The target is a carrier domain-containing protein from Hyphomicrobiales.

Target sequence: METFELLKSTIVEISDVDPSEIAPDSKLVDMNLVSLDYVSIQVAVKRKYGIQIDLGELEKQNLVTINDFANYISTLRQ

Starting minibinder sequence: SKKERFLEFLRVFEKNYGMGAILEHAEEFPEPVEELKKILGEEALKSVPGIAKVLKGFSDEQVERAFKAMIEFTQKFLLSQ

Structure prediction before any mutation:
């Protein structure tokens, strides 16, 4: 849940999405994130966990939900 | 708008690293920092409100140019952290 909460707080900061509408099973496409928003997420993730998300590799993962994104980030922390 | 998206990004960067990081790392990443200074001004780069004030007079092309330079800086900076 820690990584999910980081993603949720960052999405709220950079978009108009209501926090009550953001759940682990919410689809990333429904957040209407553009490439820049993923750079904002890179910033937050690097600060919190010390890892750098590679945006090219991220695209290849075909992530569907916010929880899928959180799990992907968790694999990079290991 | 492009201005609003840029400012939203800058607030995330400020929260995580502070705006001082840009000028503090100018010697490490001279190309994007010099571009940011040329576009926005050195004083404006010290704070998000300072940048917001300068952006009020910008065309979309000027905003996009500043934004591109900031993204270049950010990605190099993150790799160094």
């Amino acid at each position: 849940m820690e990584t999910f909460e980081l993603l949720k707080s960052t999405i709220v900061e950079i978009s108009d999405v209501d926090p009550s509408e953001i759940a682990p099973d919410s689809k990333l496409v429904d957040m209407n994130l553009v490439s820049l928003d993923y750079v904002s997420i890179q910033v937050a993730v690097k600060r919190k966990y010390g890892i750098q998300i590679d945006l090219g590799e991220l695209e290849k993962q075909n992530l569907v939900t916010i929880n899928d994104f959180a799990n992907y980030i968790s694999t990079l922390r290991q | 708008s492009k201005k609003e998206r840029f400012l939203e990004f800058l607030r995330v960067f400020e929260k995580n690293y502070g705006m001082g990081a840009i000028l503090e790392h100018a010697e490490e990443f001279p190309e994007p920092v010099e571009e940011l200074k040329k576009i926005l001004g050195e004083e404006a780069l010290k704070s998000v409100p300072g940048i917001a004030k300068v952006l009020k007079g910008f065309s979309d092309e000027q905003v996009e140019r500043a934004f591109k330079a900031m993204i270049e800086f950010t990605q190099k900076f993150l790799l160094s952290q």

Nothing here comes from an experiment: all structures and effects on binding are computed predictions.

## Round 1: Q81N

What happens when Q81N shortens the binder's last residue, which sits in a loop?

Result: The mutation is predicted to be deleterious, so the starting design remains the reference, the best design so far. Gln81 and Asn81 both only graze target Lys46, and the contacts do not explain the loss.

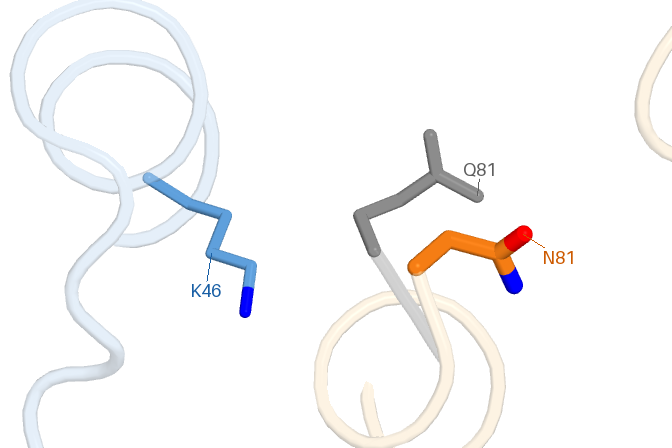
Q81N beside target Lys46, with the old side chain in gray, the new one in orange and the target in blue. Only one of the repeated predictions is pictured each time, with dashes for its possible hydrogen bonds; the text goes by what most predictions agree on, which may be fewer bonds.

## Round 2: F9A and L78F

How does the binder fare with F9A in helix 1 and L78F in helix 6?

Result: The pair is predicted to be strongly deleterious and is dropped. In the reference, Phe9 lies against target Leu36, Val39, Ser40 and Val43, and Leu78 against target Gln42, Val43 and Lys46. The variant cannot be placed reliably. Lost hydrophobic surface at position 9, crowding at 78, or both could be responsible.

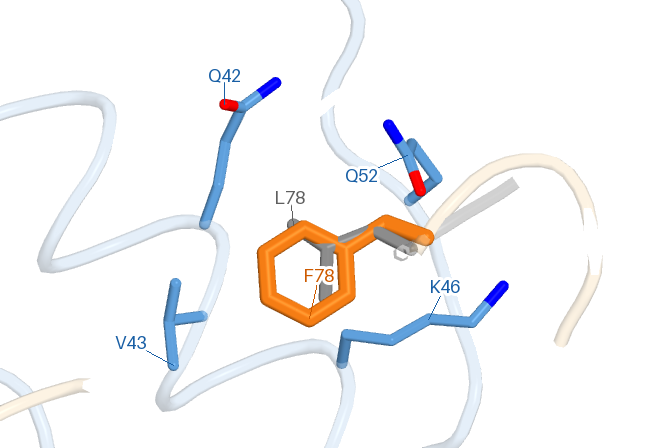
L78F overlaid on the reference pose, with target Gln42, Val43, Lys46 and Gln52.

## Round 3: K15Y

What does K15Y, which trades a positive charge for a ring, do in binder helix 1?

Result: It is predicted to be strongly deleterious, and Lys15 stays. The lysine forms a salt bridge with target Glu13, whereas tyrosine finds no lasting partner, which suggests that the charge pair matters.

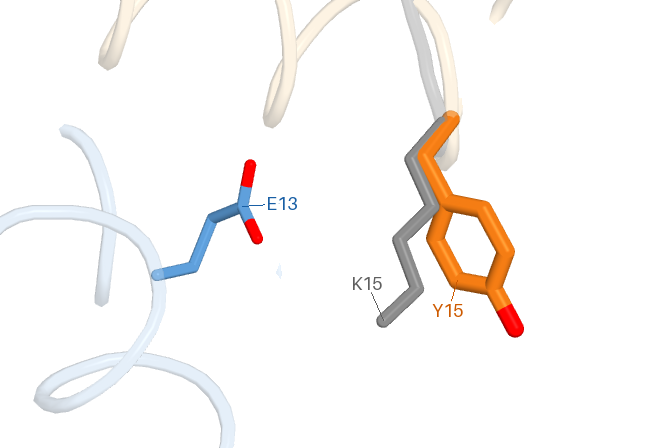
K15Y with target Glu13.

## Round 4: L78M

How does the unbranched side chain of L78M suit binder helix 6?

Result: A strongly deleterious effect is predicted, so Leu78 is retained. Methionine keeps leucine's contacts with target Gln42, Val43 and Lys46, including the backbone hydrogen bond to Lys46, and also reaches Gln52. The contacts do not account for the drop, though ordering a more flexible side chain may carry a cost.

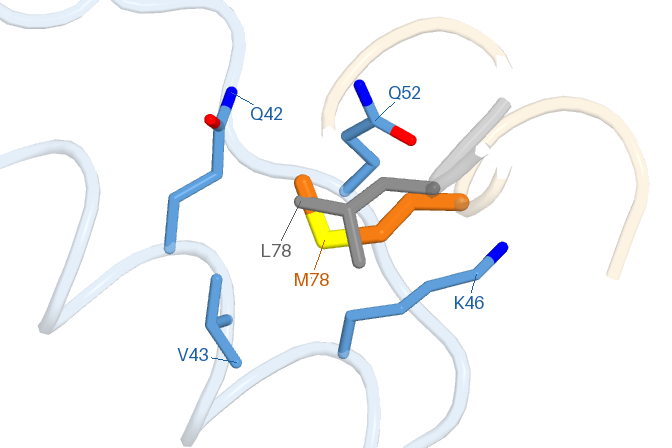
L78M among target Gln42, Val43, Lys46 and Gln52.

## Round 5: R5I

What if R5I places a hydrophobic residue early in binder helix 1?

Result: This is predicted to be strongly deleterious, and the reference stands. Arg5 makes a salt bridge with target Asp37, while the isoleucine variant has no dependable placement on the target. At this stage the binder may rely on that charge pair to position the helix.

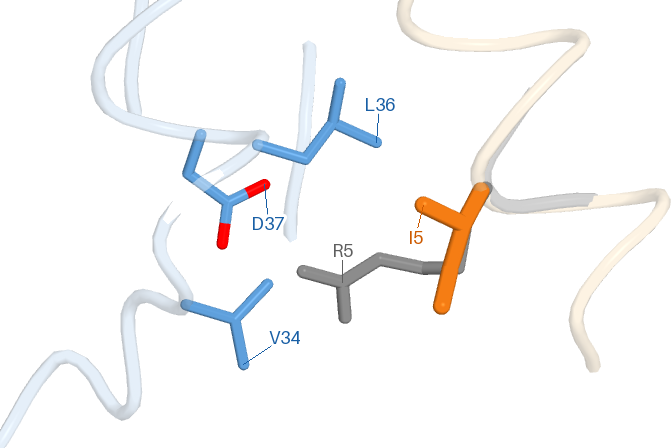
R5I overlaid on the reference pose, with target Val34, Leu36 and Asp37.

## Round 6: F13I

What follows when F13I removes a ring from binder helix 1?

Result: The change is predicted to be deleterious and is not kept. Phe13 only brushes target Val43, and Ile13 makes no consistent contact. Elsewhere, binder Glu8 loses touch with target Ile14, and binder Phe9 with target Ser40, so the ring may help hold its neighbours in place.

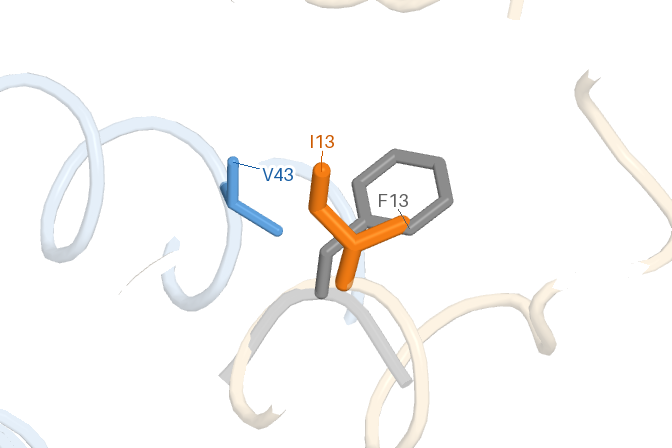
F13I near target Val43.

## Round 7: E8R

What comes of reversing a charge in binder helix 1 with E8R?

Result: The mutation is predicted to be strongly beneficial, and this variant becomes the reference. Like glutamate, Arg8 rests against target Ile14, but it adds a hydrogen bond to the backbone of Ser15 and a salt bridge with Asp16. Binder Arg5 also gains contact with target Val34. Replacing a negative charge with a hydrogen-bond donor plausibly suits this acidic stretch of the target.

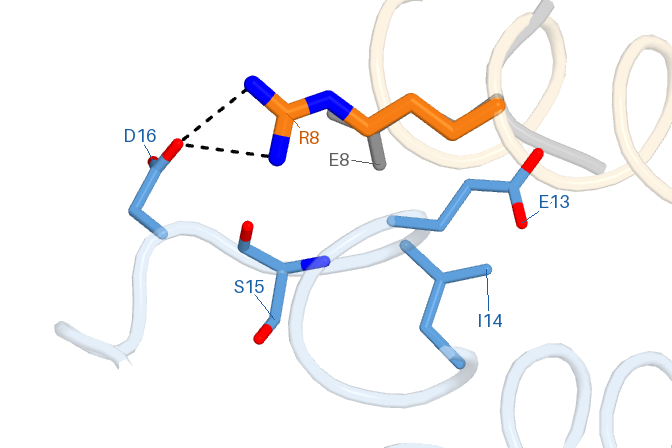
E8R with target Glu13, Ile14, Ser15 and Asp16.

## Round 8: Y17H and F67D

How does the binder respond to Y17H in helix 1 together with F67D in helix 6?

Result: The combination is predicted to be strongly deleterious and is set aside. Tyr17 lies against target Val43 and Arg47, but His17 hardly reaches Val43, and binder Asn16 loses its backbone hydrogen bond to Arg47. Asp67 keeps phenylalanine's contact with target Leu36, putting a charge against a nonpolar side chain. Either mutation could be to blame.

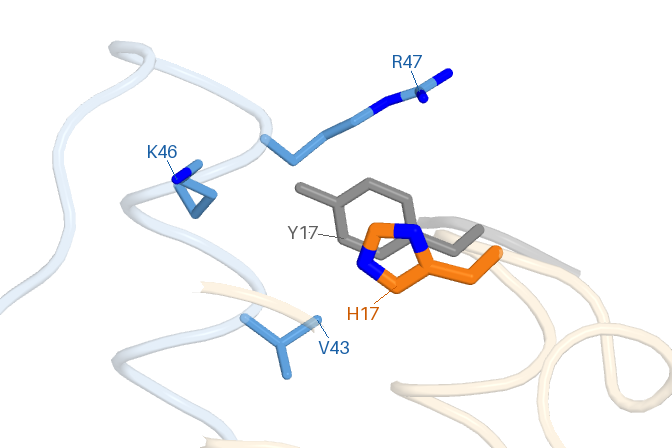
Y17H with target Val43, Lys46 and Arg47.

## Round 9: L78A

What happens when L78A trims a side chain in binder helix 6 to a methyl group?

Result: The predicted effect is strongly deleterious, and leucine stays. Leu78 spans target Gln42, Val43 and Lys46, whereas the alanine variant yields no trustworthy arrangement of the complex. Taken with L78M, this suggests that the site depends on both the size and the shape of leucine.

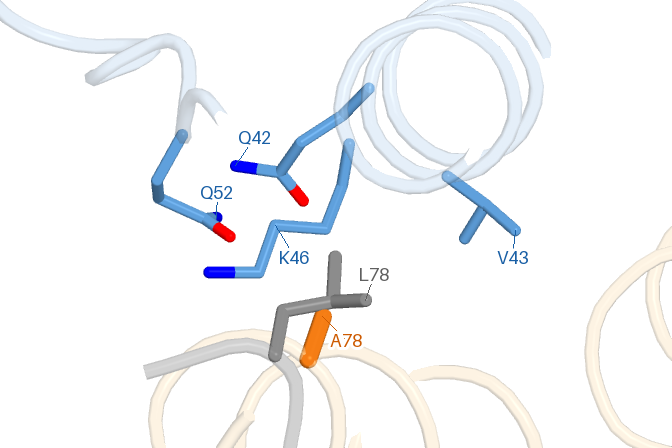
L78A overlaid on the reference pose, with target Gln42, Val43, Lys46 and Gln52.

## Round 10: I71L and L79A

What do I71L and L79A do together in binder helix 6?

Result: They are predicted to be beneficial, and both enter the reference. Ile71 touches target Leu36 and Val39, while Leu71 here touches only Val39. Ala79 gives up leucine's packing against target Gln52 but keeps the backbone hydrogen bond to it, and binder Thr74 loses contact with target Val39. These losses do not explain the gain, and neither mutation can be credited alone.

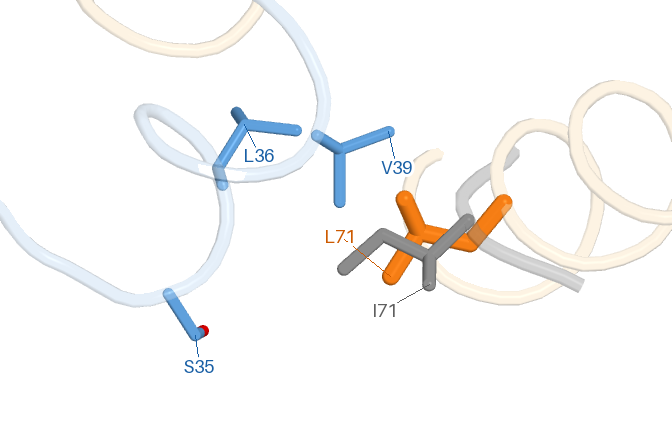
I71L with target Ser35, Leu36 and Val39.

## Round 11: F67Q

How does F67Q, an amide in place of a ring, fare in binder helix 6?

Result: A beneficial effect is predicted, and Gln67 joins the reference. Both residues contact target Leu36, so the contacts offer no clear reason. Glutamine may suit a partly exposed position, touching the leucine with its methylene groups while its uncharged tip faces water.

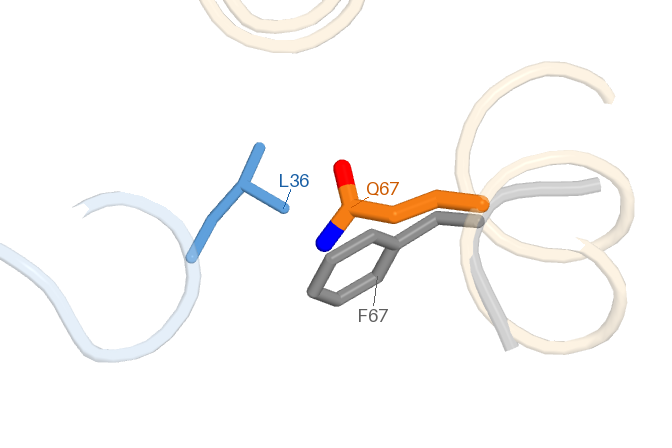
F67Q beside target Leu36.

## Round 12: R8N

What if R8N puts a short, uncharged side chain in binder helix 1?

Result: The swap is predicted to be neutral, so Arg8 stays. Asparagine loses the bonds to target Ser15 and Asp16, but still contacts Ile14 and hydrogen bonds to its backbone. The salt bridge therefore seems dispensable, and the gain from E8R may owe more to removing the acid and bonding to the target's backbone.

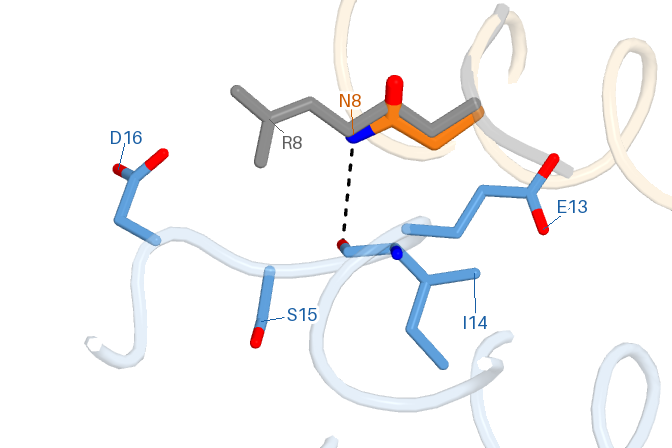
R8N with target Glu13, Ile14, Ser15 and Asp16.

## Round 13: R5P

What does a proline, introduced by R5P, do near the start of binder helix 1?

Result: It is predicted to be neutral, and the reference keeps Arg5. Arginine hydrogen bonds to the backbone of target Asn32, touches Val34 and pairs with Asp37, while proline only skims Leu36. Binder Arg8 now rests against target Ser15 instead of hydrogen bonding to it. The contrast with R5I may mean that the mutations adopted since then reduce the need for Arg5, or that proline fits this early turn better than isoleucine.

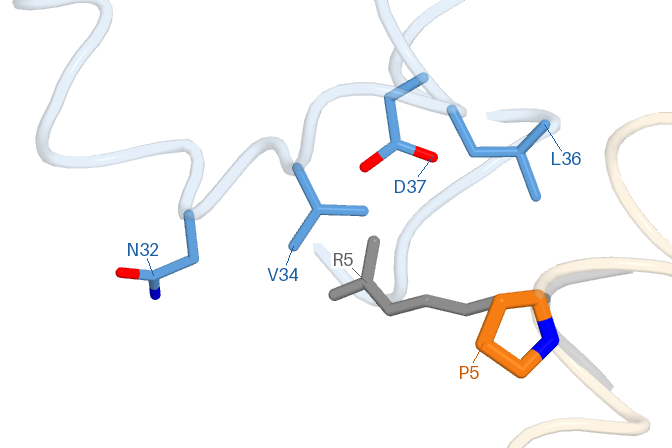
R5P with target Asn32, Val34, Leu36 and Asp37.

## Round 14: F9D and N16L

What is the effect of combining F9D and N16L in binder helix 1?

Result: Together they are predicted to be strongly deleterious, and neither is kept. Phe9 covers target Leu36, Val39 and Ser40, while Asn16 meets target Val43 and Arg47 and makes a backbone hydrogen bond to the latter. The variant's position on the target is uncertain. Burying aspartate on a largely hydrophobic patch is a likely penalty, but N16L may contribute.

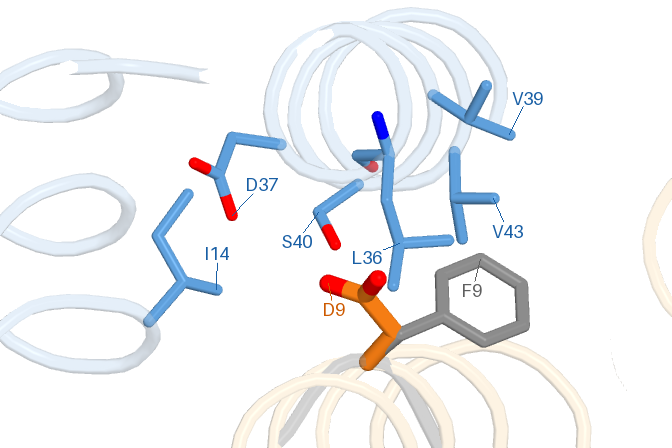
F9D overlaid on the reference pose, with target Ile14, Leu36, Asp37, Val39, Ser40 and Val43.

## Round 15: R8W and F13L

How does binder helix 1 take R8W alongside F13L?

Result: The pair is predicted to be deleterious, leaving the reference unchanged. Trp8 leans on target Ile14 and Ser15 without arginine's hydrogen bond to Ser15 or salt bridge with Asp16. Leu13 contacts target Val43 as Phe13 does, and binder Val12 loses contact with target Glu13. The cost may come from the missing polar bonds, the missing ring at position 13, or both.

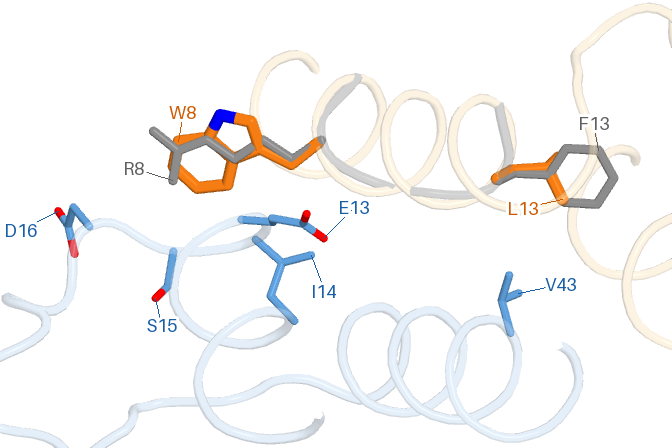
R8W and F13L with target Glu13, Ile14, Ser15, Asp16 and Val43.

## Round 16: R11Y

What happens when R11Y exchanges arginine for tyrosine in binder helix 1?

Result: The predicted effect is neutral, and Arg11 remains. Arginine only grazes target Glu13, and tyrosine has no persistent contact. Binder Val12 also loses its contact with Glu13, apparently at little cost. Position 11 seems peripheral to the interface.

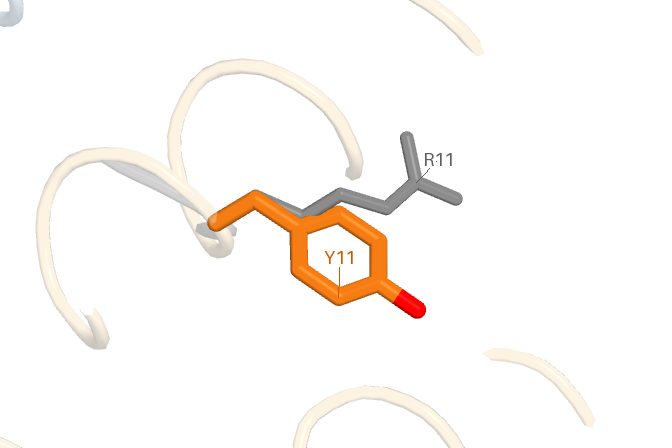
R11Y, with no target residue near enough to be drawn.

## What does this target want from a binder?

The best design overall is the reference from round 11, carrying E8R, F67Q, I71L and L79A. It is predicted to be far better than the start, and its interface is modelled with confidence.

Final sequence: SKKERFLRFLRVFEKNYGMGAILEHAEEFPEPVEELKKILGEEALKSVPGIAKVLKGFSDEQVERAQKAMLEFTQKFLASQ

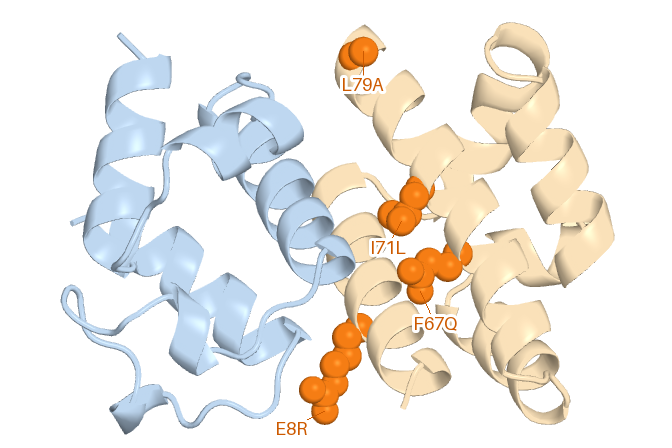
The whole final complex, with the target in pale blue, the binder in pale orange and the side chains that differ from the start as orange spheres.

The predictions favor covering the target's helical patch of Leu36, Val39 and Val43 with hydrophobic and aromatic side chains: binder Phe9, Val12, Phe13 and Tyr17 from helix 1, and Leu71 and Leu78 from helix 6. Around these, binder Gln67 meets target Leu36, and binder Asn16, Gln75 and Ala79 hydrogen bond to target Arg47, Gln42 and Gln52, respectively.

Near the target's acidic residues, the predictions favor lysine at binder position 15 and a hydrogen-bond donor, arginine or asparagine, at position 8. Binder Arg5 pairs with target Asp37, although the final design tolerates proline there, as it does tyrosine at position 11.

They disfavor glutamate at binder position 8, tyrosine at 15, methionine or alanine at 78 and, at least in the starting design, isoleucine at 5 or 13. Replacing Phe9 or Tyr17, or setting aspartate against the hydrophobic patch, also looks risky, though that evidence comes only from paired mutations.